The target was a ketosteroid isomerase-like protein from Pseudoteredinibacter.

Target sequence: MTDVLIQTRLQLLKDFAQAWNDHDIDALMACMAEGCRFDSSAGADVFGKRAEGVEAVKASYEAIFTVFPDAKWNEDSHFVAGDRGVSEWRFTGTKADGSSVNLMGCDLFVFEGDKILVKDSYRKNPA

Starting binder sequence: VADELDEELEQEANAQVIADMLIDLYEFINGPLSPEEERRIRAEFLRKIRRILREIAERRRAAAQ

This is the structural model for those sequences.
Amino acid sequence: MTDVLIQTRLQLLKDFAQAWNDHDIDALMACMAEGCRFDSSAGADVFGKRAEGVEAVKASYEAIFTVFPDAKWNEDSHFVAGDRGVSEWRFTGTKADGSSVNLMGCDLFVFEGDKILVKDSYRKNPA
Amino acid sequence: VADELDEELEQEANAQVIADMLIDLYEFINGPLSPEEERRIRAEFLRKIRRILREIAERRRAAAQ
């Protein structure tokens, strides 16, 4: 793995986190590879719930902003190891009852070139 | 014609998966829903998701020209 590719992938994760915090769907999808996959942190399947392909992934990201319009991924921290990467963050937002959600989570990534092929999300249980 | 039907079936399958995903995430954050609440909220999510998927498909077709 070249040092340039590693730094490119690290910057990609920083840009991706910024796009999430900006609720910028176009910037988010610019980071995703063709044939990408998103595994959500919640769900009954062993992988949670899975969206496959650019259109389904885009729709799932956009729908998340609709359901959680004040969502933030705070204090994001990232690292890359070969074709894999991690982002850690503190998710905040407003629950349906008007109270706050505030919990740690992370994403595990698979890269393809300078793009994200897989985003696999995990969250700590709410209090 | 056949391609359009296949696309519509794929969009609806995606809409159902994404609605399941959103319901699961919603319940994870907010707590469990009653069956009646789930039906109402799922219907609302599906309406929004179907609109999103239609808009994405329309932009894809326009860009292919």

All structures were predicted, and each mutation's effect came from comparing computed interfaces rather than from measurement.

## Variant 1

The binder carrying M21I and L25E was predicted to perform far worse than the starting design, which remained the template. In the binder's first helix, M21 had packed against target F38, S40, K49, A51 and S60; isoleucine kept only S40 and K49. E25 retained leucine's contact with target F68, adding a hydrogen bond to S41 and a salt bridge to R123. These polar gains may not have repaid the lost packing and the cost of burying a charge.

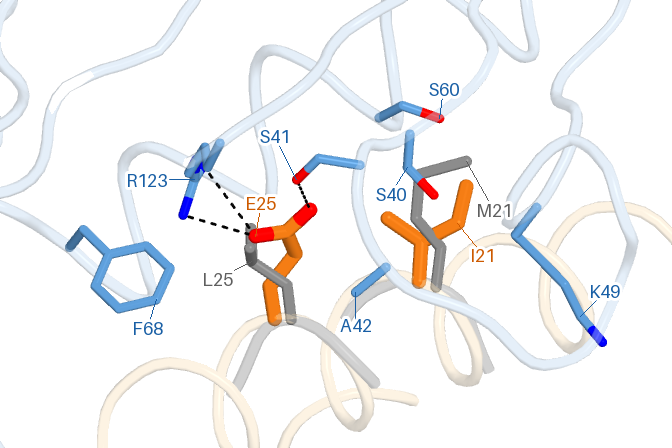
M21I and L25E near target S40, K49, F68 and R123, with old side chains gray, new ones orange and target residues blue. In every panel, a dashed line is a polar contact in that particular model; a bond that most other predictions lack is treated as absent in the text.

## Variant 2

The predicted effect of V17I and I49V on binding was an improvement, and this variant became the template. V17 had only grazed target R50, whereas the longer isoleucine packed against K49, a possible source of the gain. In the second helix, binder position 49 merely brushed target A63 before and after.

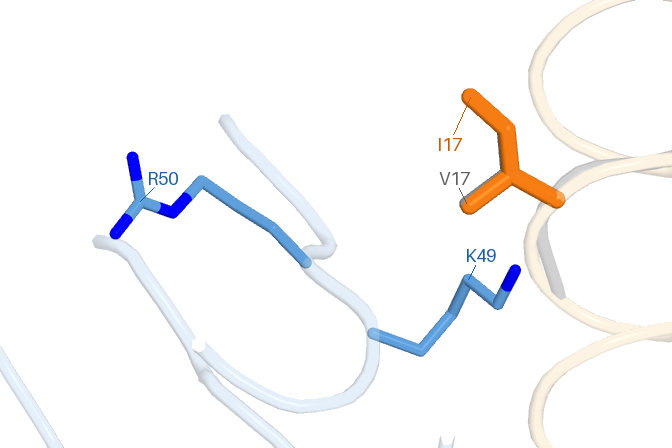
V17I beside target K49 and R50.

## Variant 3

With F28W and E55R, the modelled grip on the target tightened, and both mutations were carried forward. F28 had contacted target A42, R123, N125 and P126. The larger tryptophan kept R123 and P126, reached the hydrophobic F91 and L103, and hydrogen-bonded to the K124 backbone, which phenylalanine cannot do. Binder E55 had lacked a steady partner, while arginine formed a salt bridge with target E62. Either mutation could have helped. Elsewhere, binder Y26 gained contact with target F68, and I17 lost its packing on target K49.

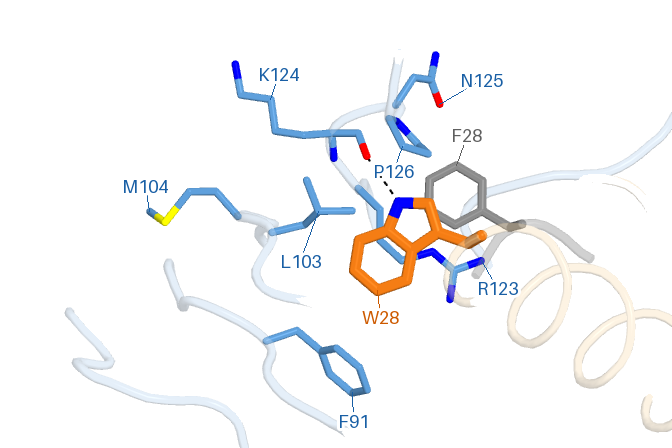
F28W among target F91, L103, R123, K124 and P126.

## Variant 4

Carrying D24L and I52F, the binder was predicted to bind far worse than the template, and both were discarded. D24 had touched target A42 and formed a salt bridge with K49, while I52 had rested on the target helix at A59, E62 and A63. The variant could not be placed reliably, so lost charge pairing and crowding by the aromatic ring are only possible explanations.

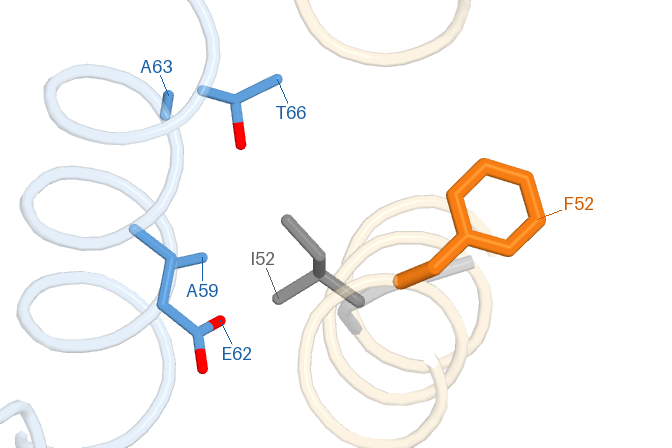
I52F against target A59, E62 and A63.

## Variant 5

For M21W with L25Q, the computed verdict was a severely impaired binder, leaving the template unchanged. W21 hydrogen-bonded to target S40 and reached S60 and I64, but gave up methionine's contacts with R50 and A51. Q25 kept target F68 and hydrogen-bonded to R123, but lost leucine's packing on I64. As in variant 1, new hydrogen bonds seemed a poor exchange for the fit of methionine and leucine.

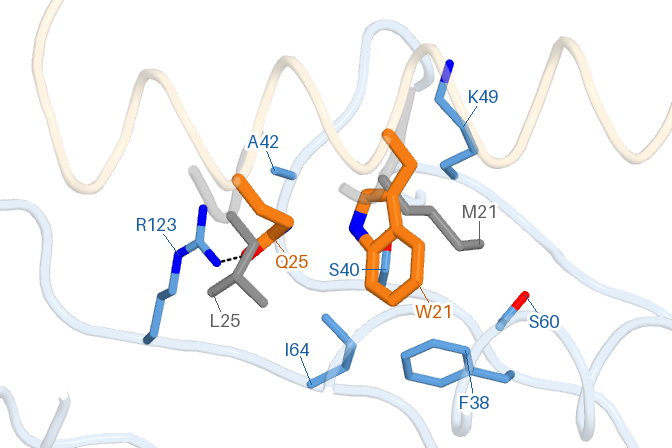
M21W and L25Q near target F38, S40, I64 and R123.

## Variant 6

The I17T and I56N form was predicted to perform worse than the template and was dropped. T17 packed on target K49, which isoleucine had by then only skimmed. I56 had lain against target E55, K58 and A59, and asparagine replaced all of that with a hydrogen bond to E62. Losing this nonpolar cover was the likelier cause.

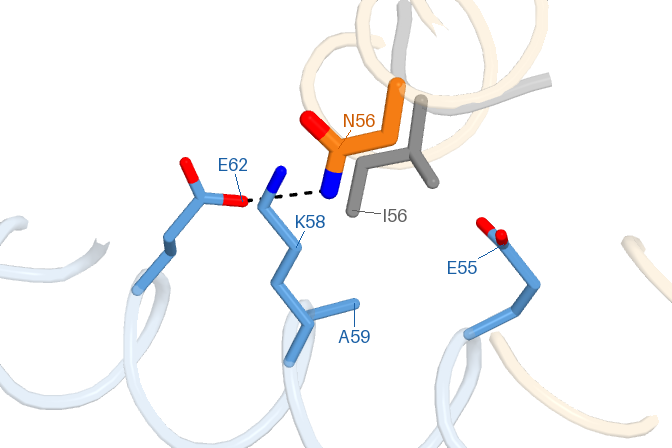
I56N near target E55, K58, A59 and E62.

## Variant 7

The computed effect of D20Y and L22I was a large reduction in binding, so the template stood. D20 had lain against target K49, and L22 against A63, I64 and V67. No dependable binding arrangement emerged. Tyrosine removed a negative charge beside the lysine, and isoleucine, branching nearer the backbone, may have fitted the hydrophobic patch poorly.

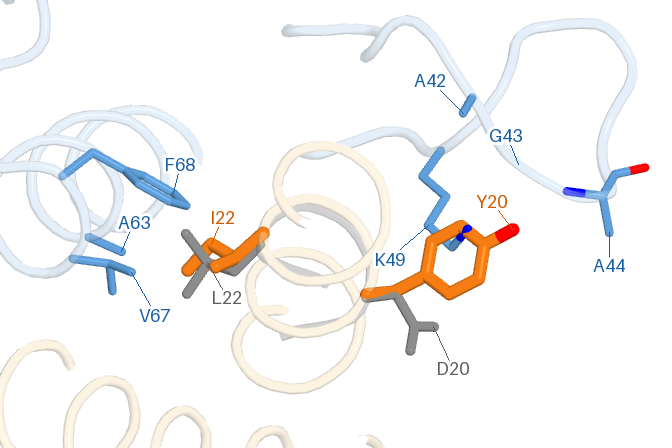
L22I and D20Y, overlaid on the earlier pose, near target K49, A63 and V67.

## Variant 8

With N14V and W28I, the predicted grip loosened sharply, and neither was kept. N14 had scarcely reached target A56, whereas W28 had packed among F91, L103, R123 and P126. The variant's position was uncertain, but isoleucine plausibly left that space underfilled, and its side chain could not hydrogen-bond to the target backbone.

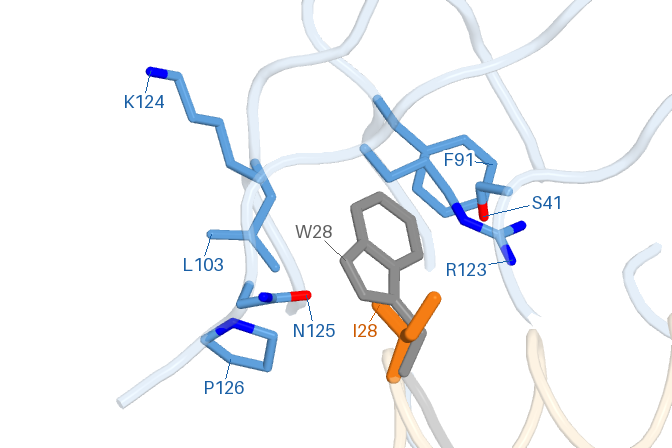
W28I, overlaid on the earlier pose, among target F91, L103, K124 and P126.

## Variant 9

Carrying V1S and K48I, the binder was expected to bind better, and it became the new template. Binder position 1 had no steady target contact in either form. K48 had only grazed target T66 and V67, while isoleucine packed on T66. A compact nonpolar side chain probably suited that threonine's methyl group, although the mutations were not tested separately.

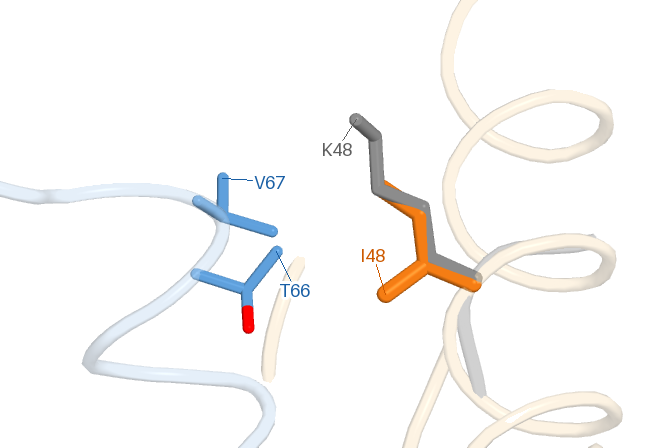
K48I beside target T66 and V67.

## Variant 10

For N14V with Y26L, the prediction was a much weaker binder, and the template was retained. N14 had been marginal to the interface, while Y26 had packed on target F68. The model found no convincing placement. Losing the aromatic contact may have mattered, but N14V, shared with variant 8, could equally have been responsible.

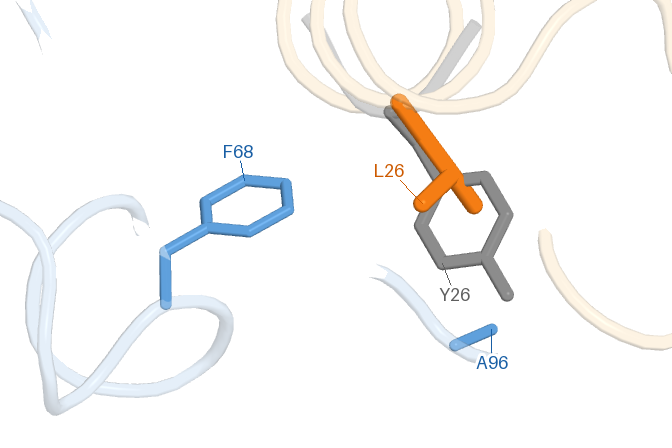
Y26L, overlaid on the earlier pose, near target F68 and A96.

## Variant 11

The D24L and I52R form was predicted to perform far worse than the template and was set aside. D24 had touched target A42, and I52 had covered A59, E62 and A63. Although arginine could in principle pair with target E62, no reliable complex resulted. Because variant 4 also carried D24L, neither result showed which position was at fault.

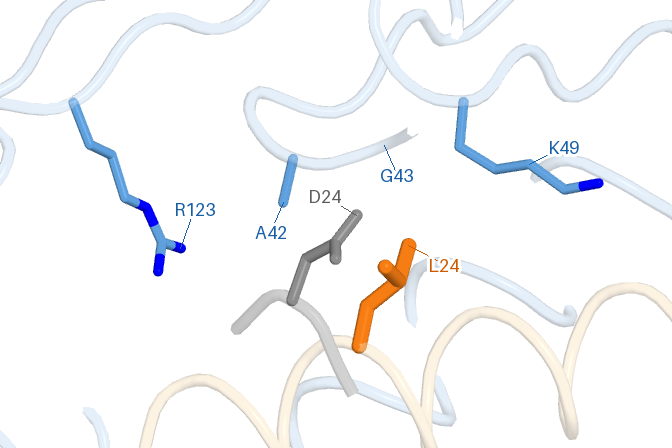
D24L near target A42, G43, K49 and R123.

## Variant 12

The predicted effect of M21T and W28Y was a steep loss of binding, and neither was adopted. No trustworthy pose was found. Threonine was probably too short to span methionine's site across target F38, S40 and K49 to A51. Tyrosine, though aromatic, may not have reproduced tryptophan's fit against target F91 and L103 or its bond to K124.

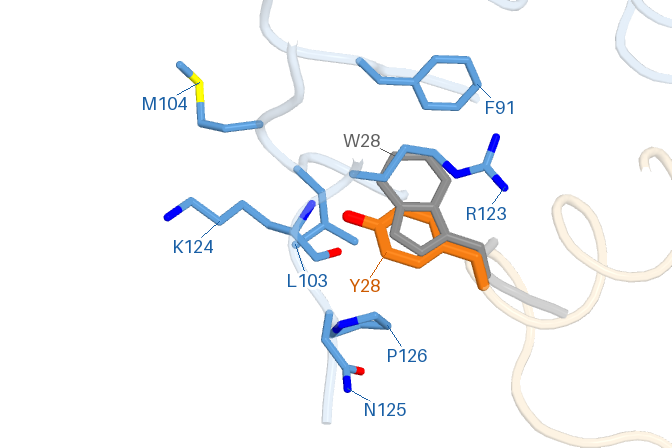
W28Y, overlaid on the earlier pose, among target F91, L103, K124 and P126.

## Variant 13

With R55L and R60M, the computed grip loosened greatly, so the template kept both arginines. Binder R55 had formed a salt bridge with target E62, and binder R60 with target E55. The variant could not be positioned with confidence, perhaps because its nonpolar replacements left both glutamates without their partners.

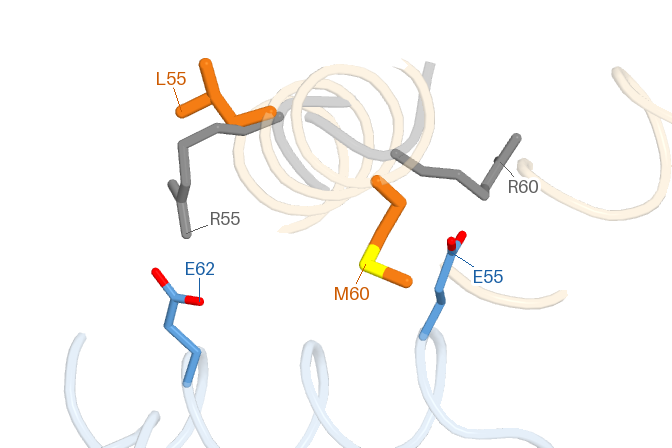
R60M and R55L, overlaid on the earlier pose, near target E55 and E62.

## Variant 14

Carrying N14L and A57N, the binder was predicted to bind far worse than the template, and both were rejected. N14 had only brushed target A56, and A57 target E55. The variant had no reliable placement, and such slight contacts did not explain the result.

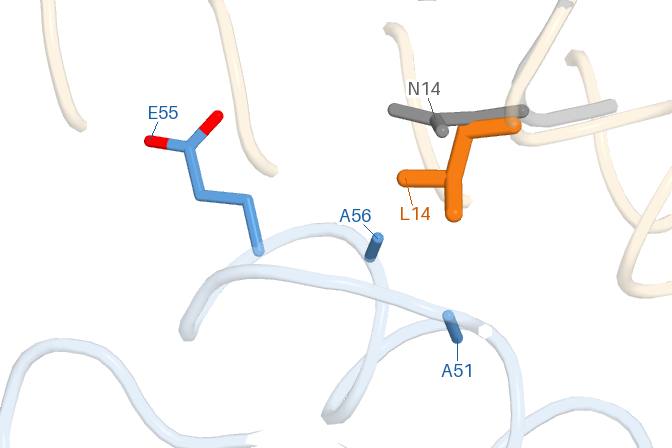
N14L, overlaid on the earlier pose, near target A51, E55 and A56.

## Variant 15

For D24N with I29M, the computed verdict was a roughly equivalent binder, and the template stayed. N24 kept aspartate's packing on target A42 and added a hydrogen bond to its backbone. M29 contacted target F68, F91, K95 and V101, just as isoleucine had. Binder position 24 therefore seemed not to require a charge, and position 29 accepted another hydrophobic shape.

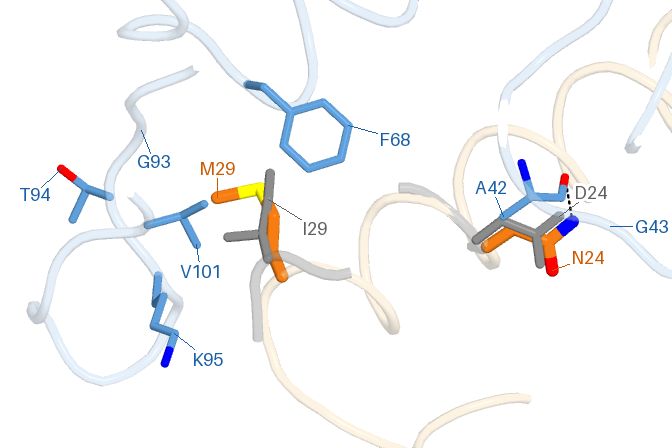
I29M and D24N near target A42, F68, K95 and V101.

## Variant 16

The D20E and R55S form was predicted to perform about on a par with the template, which it did not replace. E20 still packed on target K49 but lacked aspartate's salt bridge, and S55 lost arginine's bridge to target E62. Neither bridge appeared essential, which pointed toward F28W in variant 3 and R60M in variant 13, without isolating either.

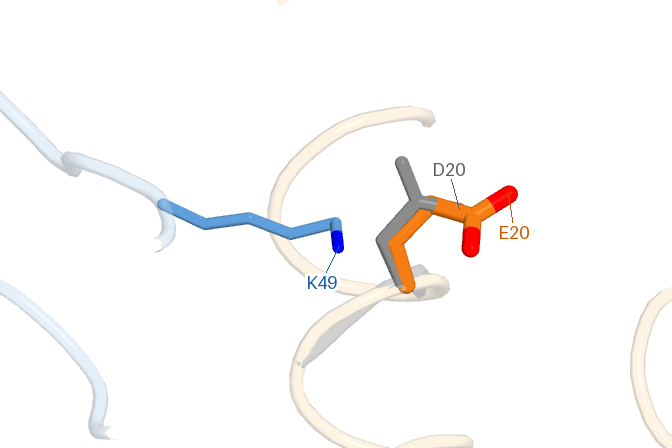
D20E beside target K49.

## What the predictions favored

The best design was variant 9, carrying V1S, V17I, F28W, K48I, I49V and E55R. It had a confidently modelled interface and was predicted to bind far better than the starting design.

Final binder sequence: SADELDEELEQEANAQIIADMLIDLYEWINGPLSPEEERRIRAEFLRIVRRILRRIAERRRAAAQ

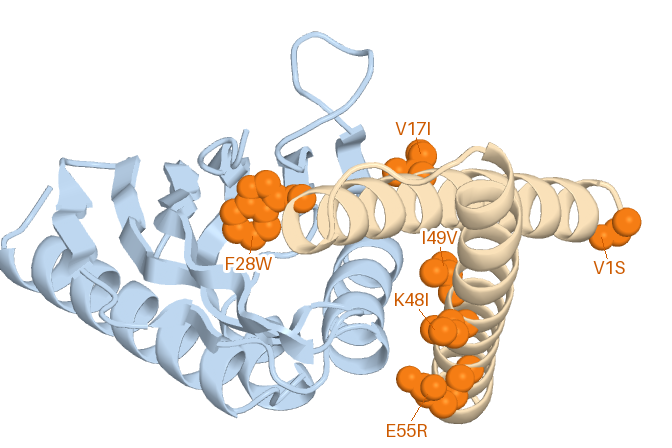
The final complex, with the target pale blue, the binder pale orange and side chains that differ from the start as orange spheres.

Along the binder's first helix, the predictions favored methionine at 21 across target F38, S40 and K49, leucines at 22 and 25 against target I64, V67 and F68, and tryptophan at 28 reaching target F91, L103 and the K124 backbone. Binder Y26 and either isoleucine or methionine at 29 added packing around target F68. Along the second helix, they favored isoleucines at 48, 52 and 56 against the target helix from E55 to T66, with binder R60 pairing with target E55.

There was more freedom at binder positions 20 (aspartate or glutamate), 24 (aspartate or asparagine) and 55 (arginine or serine). The predictions disfavored variants that traded nonpolar packing for polar contacts, reshaped binder M21 or W28, or put hydrophobic residues at 14 or 24. Since mutations always came in pairs, each single-position preference remains an inference.